The binder covered a strongly basic surface of the ribonuclease P protein component from Mycoplasma. Part of that surface is a loop near the N-terminus, and the rest is mostly a helix that begins with a small nonpolar patch and continues through a run of arginines.

Target sequence: MKKQFRVRHNREFQKIIKKRKQFVSNDVILYYEKNDKHLRVGLSVSKKFGNAVVRNLMRRKIRAIIREMNIMDLKYNVVIIVRQNFIDASFKKQQKAINKVFERLKNEKNK

Starting binder, an 83-residue minibinder: NEEEEDLKDGEEERAELEEYDEIAMKALRAGDYKKFLKLAKELILAIDDAIEMIDHKKIVAEFKALKKSVKADVKKAKKKAGQ

Binder helix 1 ran from the target's H9 and R11 to its A52/V53 patch, R55 and R59. Helix 2 and the following loop faced the target's R60, R63, R6, R8 and K3. All structures and binding outcomes here were computed, not measured. Each mutant was built on the best design so far, called the working design, and compared with it. Mutations always refer to the binder.

## Mutant 1

E52→F + M53→E was a loss for predicted binding. At the end of helix 2, F52 packed on the target's K2 and K3, which E52 had only grazed. E53 formed a salt bridge with target R6 but gave up methionine's packing on K3 and R8. The added charge may not have repaid that packing.

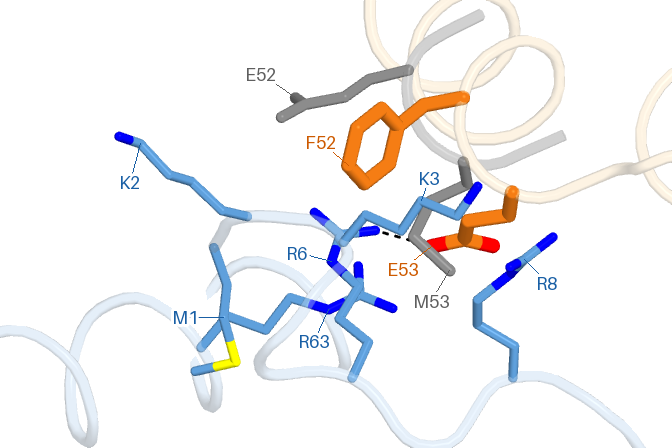
E52→F + M53→E near target K2, K3, R6 and R8, with old side chains gray, new ones orange and target residues blue. In every panel, a dashed line is a polar contact in that particular model; the text counts only contacts that most of the models share.

## Mutant 2

With E19→K + Y20→F, predicted binding deteriorated. E19 had paired with target R55 and hydrogen-bonded to the backbone of A52. Lysine did neither and put a positive charge near target K47, a likely penalty. F20 kept tyrosine's contacts with target V53 and N56, but not A52.

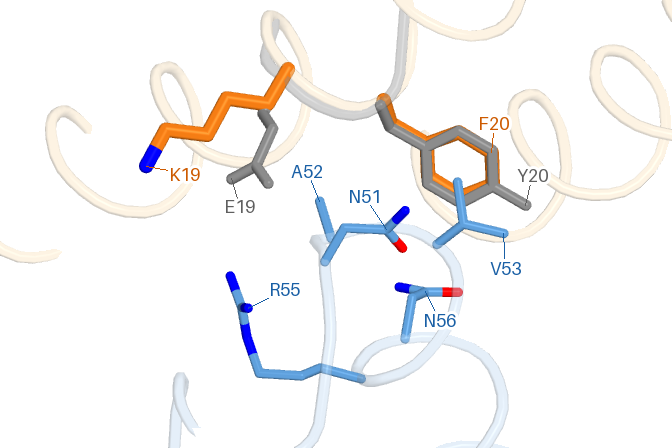
E19→K + Y20→F beside target A52, V53, R55 and N56.

## Mutant 3

D9→L + Y20→F stabilized the modelled complex and became the working design. L9 traded aspartate's hydrogen bond to target H9 for packing on both R8 and H9, while binder D6 picked up a hydrogen bond to H9. F20 covered target A52, V53 and N56 as tyrosine had. The extra nonpolar contact plausibly helped, though neither mutation was tested alone.

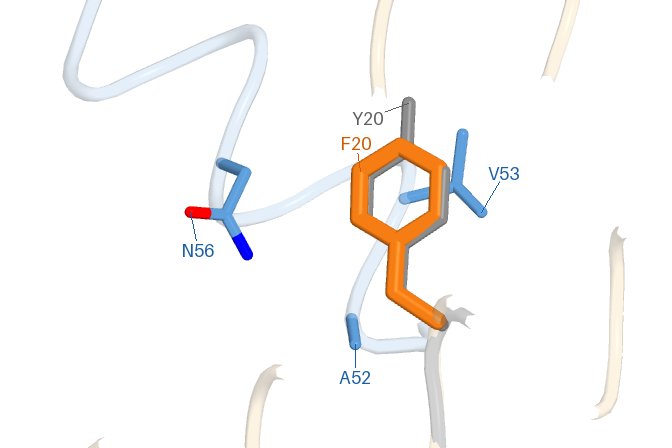
Y20→F against target A52, V53 and N56.

## Mutant 4

E19→D + D49→K was predicted to make the binder stick far less tightly. No reliable pose emerged, so the new contacts were unknown. The mutations shortened the partner of target R55 and put a positive charge where D49 had paired with target R6 and R63. Either could have hurt.

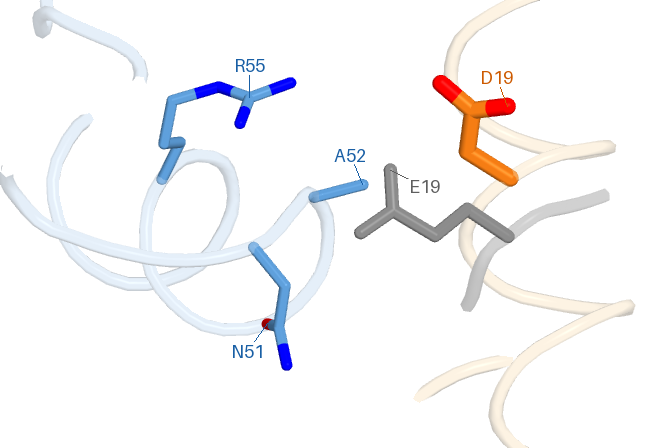
E19→D with target N51, A52 and R55.

## Mutant 5

For engagement of the target, E2→I + E19→D + E42→D was a large predicted loss. I2 packed on target R11, but the pose shifted. D19 held no stable contact, D42 lacked glutamate's salt bridge to target R60, and binder L9 came off R8 and H9. Aspartate is one methylene shorter than glutamate and may have lacked the reach.

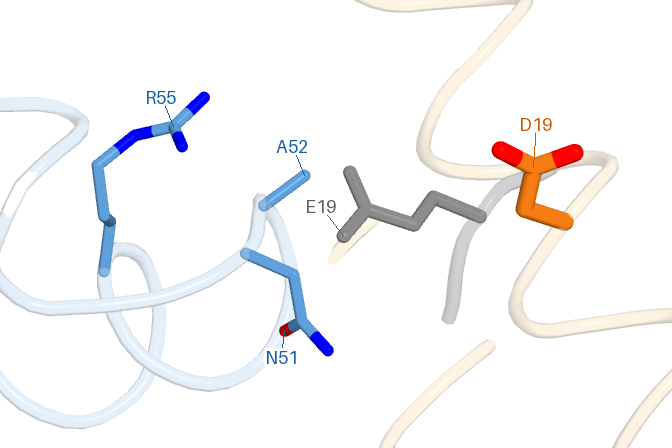
E19→D near target N51, A52 and R55.

## Mutant 6

Predicted binding fell with D49→W + M53→D. Tryptophan packed on target M1, R6 and R63 but gave up the salt bridges to both arginines. D53 and binder E52 paired with R6 instead. Moving the negative charge along the helix apparently did not compensate.

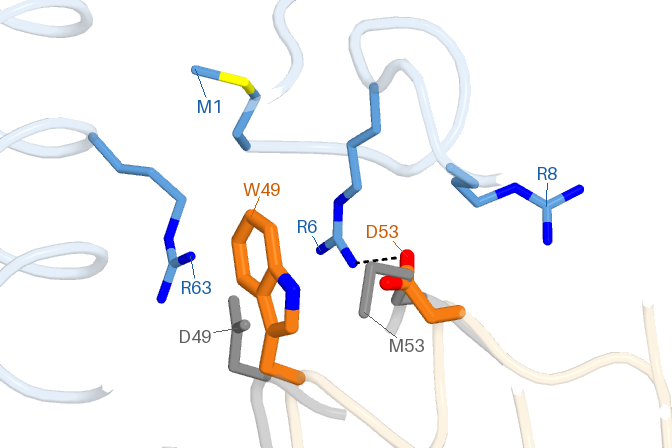
D49→W + M53→D among target M1, R6, R8 and R63.

## Mutant 7

E5→M + L45→T greatly destabilized the modelled complex. M5 still touched target R11, but without the salt bridge or the packing on H9, and binder D6 lost its pairing with R8. T45 stayed on target R60. A looser start to helix 1 was one possible cause, and threonine's poor fit in helices another.

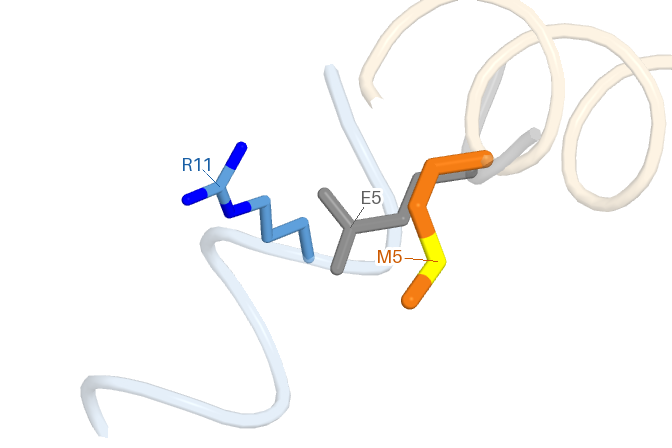
E5→M beside target R11, with the old binder laid onto the new pose.

## Mutant 8

D6→E + D21→L + D55→E made the binder stick more tightly in the prediction, and all three were carried forward. E6 kept its bonds to target R8 and H9 and added packing on H9. In the loop, E55 kept the salt bridge to target K3 and also lay against R8. Longer acids seemed to add contact without sacrificing charge. Position 21 had no stable target contact either way.

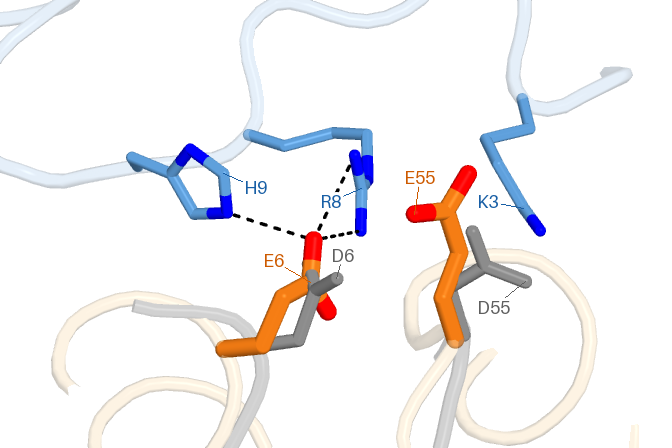
D6→E + D55→E with target K3, R8 and H9.

## Mutant 9

The predicted outcome of E16→D + E19→D + E55→L was a heavy loss. The complex could not be modelled with confidence. Both acids serving target R55 had been shortened and the charge facing target K3 removed, so the damage could not be assigned to one site.

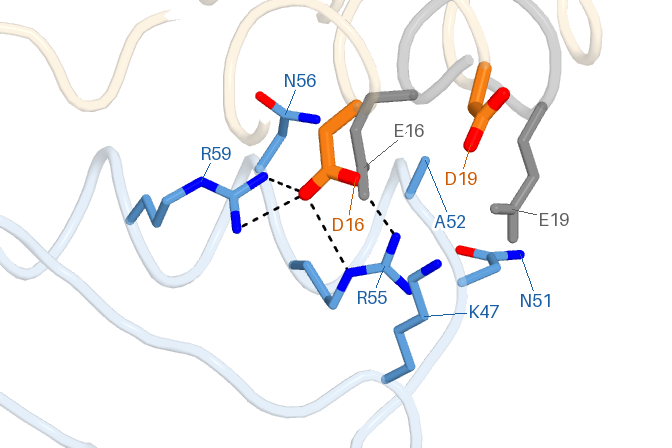
E16→D + E19→D near target A52, R55 and R59.

## Mutant 10

Under E5→G + F20→Y, computed binding weakened. Glycine hardly reached target H9 and R11, where glutamate had supplied packing and a salt bridge, and it also tends to loosen helices. Y20 touched the same target residues as F20, making position 5 the likelier cause.

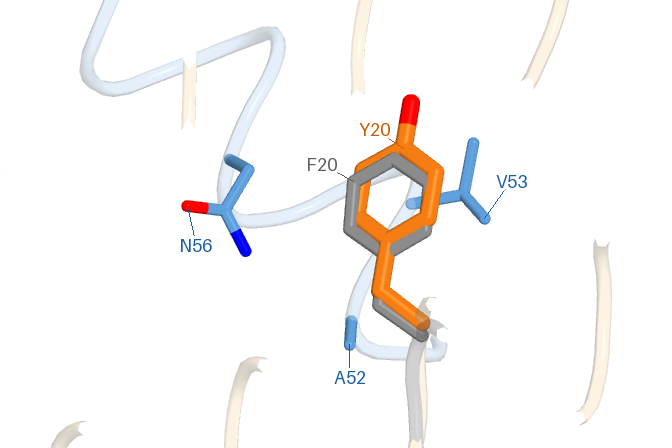
F20→Y against target A52, V53 and N56.

## Mutant 11

E5→A + F20→Y + I23→V destabilized the predicted complex. Alanine suits a helix and still touched target H9, but the R11 salt bridge was gone again. The smaller V23 kept target V53 and lost N51, while the ring at position 20 retained its contacts.

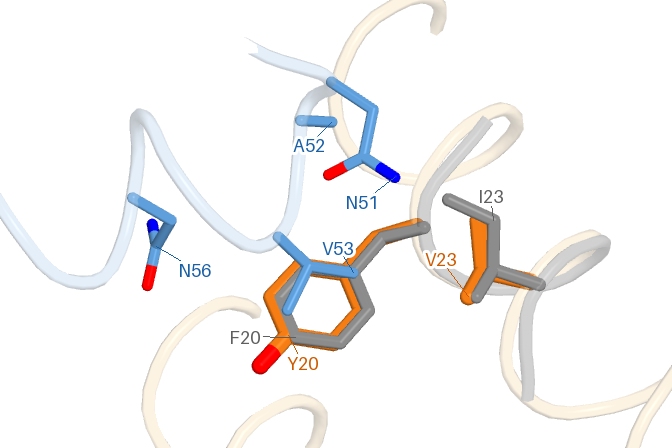
F20→Y + I23→V beside target N51, A52, V53 and N56.

## Mutant 12

Put simply, L9→Y + D49→S was expected to make the binder stick much less tightly. It settled in a different pose. Y9 only brushed target N10 instead of packing on R8 and H9, and S49 hydrogen-bonded to target N56 instead of pairing with R6 and R63. Both positions may have helped set the original placement.

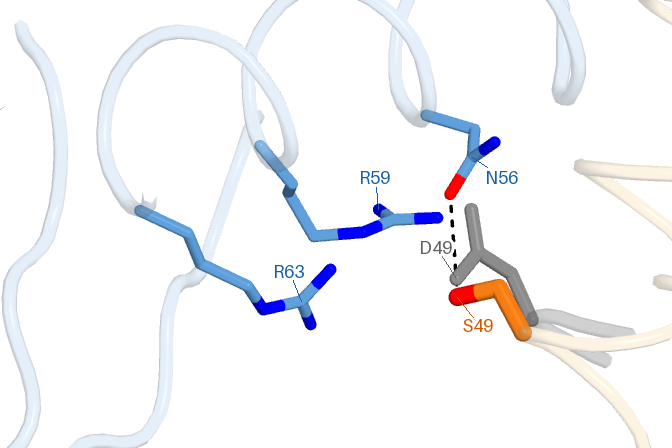
D49→S with target N56, R59 and R63, the old binder laid onto the new pose.

## Mutant 13

E16→K + L39→P was a major setback for predicted binding. No dependable pose was found. Lysine reversed the charge that had paired with target R55 and R59, a likely source of repulsion. Proline replaced a leucine resting on target V53 and could also have distorted helix 2.

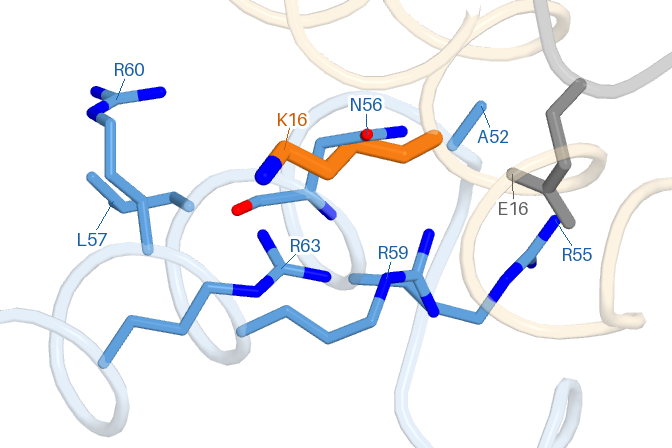
E16→K near target R55 and R59, with the mutant laid onto the earlier design's pose.

## Mutant 14

With L43→F + L45→V, predicted binding improved, giving a new working design. V45 packed on target R60 as leucine had, and position 43 had no stable target contact before or after. Binder E5 gained a hydrogen bond to target H9, and E42 gained packing on target L57. The mutated residues' own contacts did not explain the gain, which may have reflected subtle repacking.

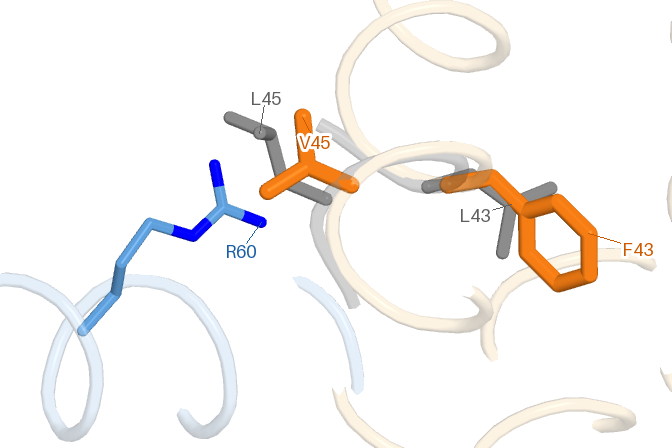
L43→F + L45→V with target R60.

## Mutant 15

E16→D + E55→S strongly destabilized the computed complex. D16 paired with target R55 and R59, whereas E16 now held only R55, so reach was no obvious problem. S55 replaced the packing and salt bridge on target K3 with a hydrogen bond, and binder E5 lost its hydrogen bond to H9. The visible losses pointed more toward position 55.

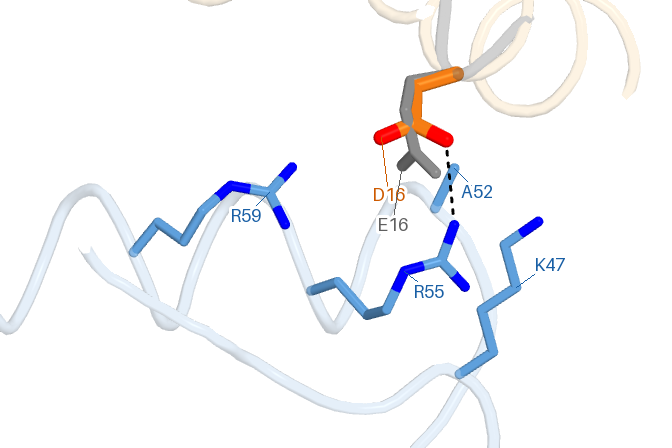
E16→D near target R55 and R59.

## Mutant 16

V45→L + I54→E + E55→S left the binder sticking far less tightly in the model. E54 gained a salt bridge to target R8, but S55 scarcely met K3 and L45 only skimmed target R60. An acid next door did not rescue the mutant.

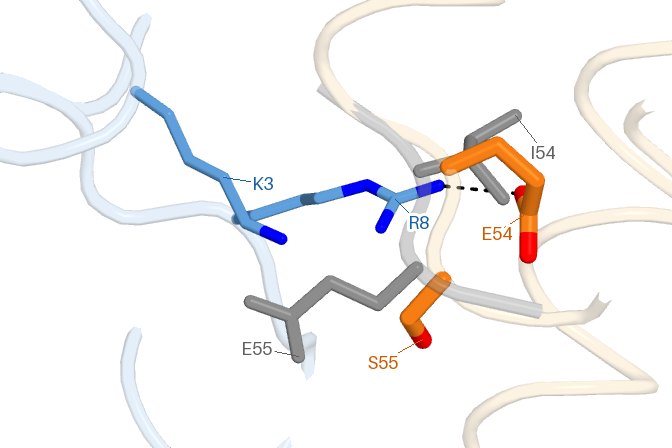
I54→E + E55→S with target K3 and R8.

## Mutant 17

L39→Y + M53→N + E55→Y brought a large predicted loss of engagement. Y39 still packed on target V53. Binder N53 kept the backbone hydrogen bond to target R8 but lost methionine's packing on R6 and R8. Y55 lay against target K3 and R8 with no salt bridge, suggesting that bulk was a poor substitute for charge.

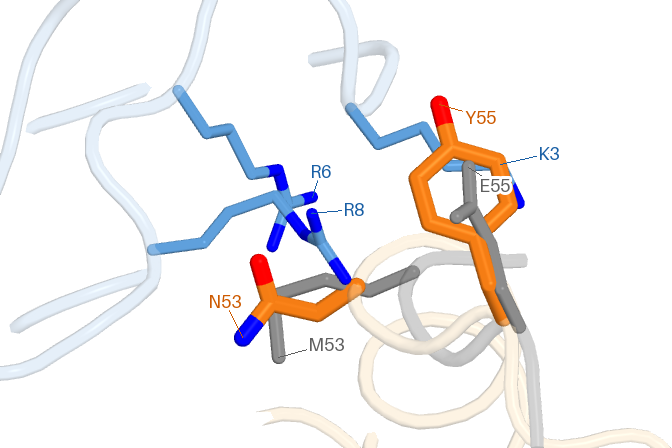
M53→N + E55→Y beside target K3, R6 and R8.

## Mutant 18

With L9→D + E16→D + V45→L, predicted binding deteriorated sharply. D9 hydrogen-bonded to target H9 but lost leucine's packing on R8 and H9. Binder E5 and E6 lost their hydrogen bonds to H9, and E6 its salt bridge to R8, perhaps because three acids now crowded together. D16 again paired with target R55 and R59, and L45 packed on R60.

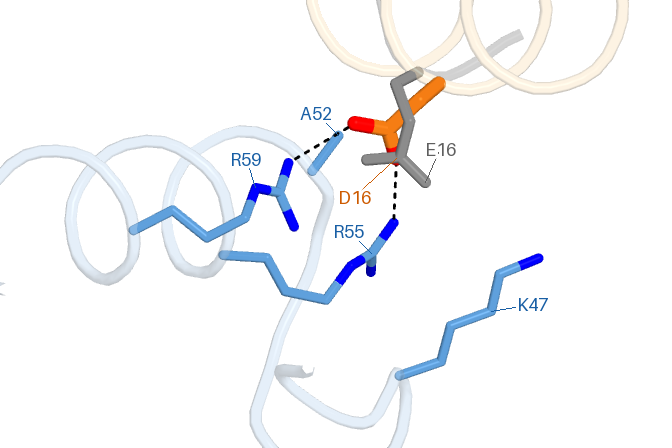
E16→D with target A52, R55 and R59.

## What the predictions favored

The best design was mutant 14, predicted to bind far better than the start. It carried D6→E + D9→L + Y20→F + D21→L + L43→F + L45→V + D55→E.

Final sequence: NEEEEELKLGEEERAELEEFLEIAMKALRAGDYKKFLKLAKEFIVAIDDAIEMIEHKKIVAEFKALKKSVKADVKKAKKKAGQ

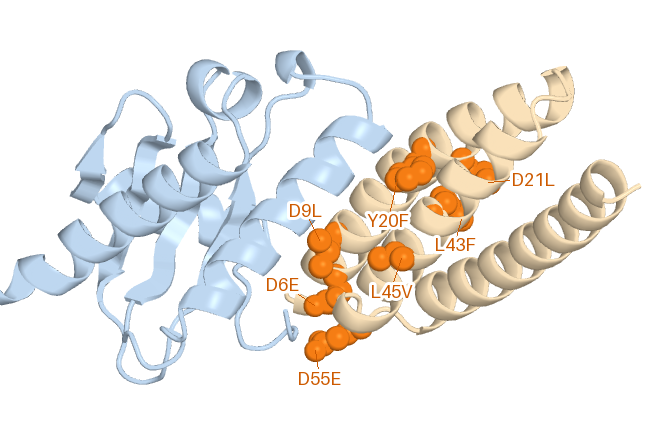
The final complex, with the target pale blue, the binder pale orange and side chains that differ from the start as orange spheres.

Mutations always came in groups, so these preferences are inferences. The predictions favored binder acids facing the target's positive charges: E5 at R11, E6 at R8, E16 and E19 at R55, E42 at R60, D49 at R6 and E55 at K3. Glutamate was the preferred acid at all of these except position 49, where it was never tried.

Between the charges, the models favored nonpolar side chains. Binder L9 lay on target R8 and H9, M53 on R6 and R8, and V45 on R60, while F20, I23 and L39 surrounded target V53.

The changes to avoid, going by these predictions, were lysine at binder positions 16, 19 or 49, aspartate at 16, 19 or 42, polar replacements for M53, proline in helix 2, and removing the acid at 5, 49 or 55. Extra salt bridges did not make up for losses elsewhere, and the favored designs kept both charge pairing and nonpolar packing.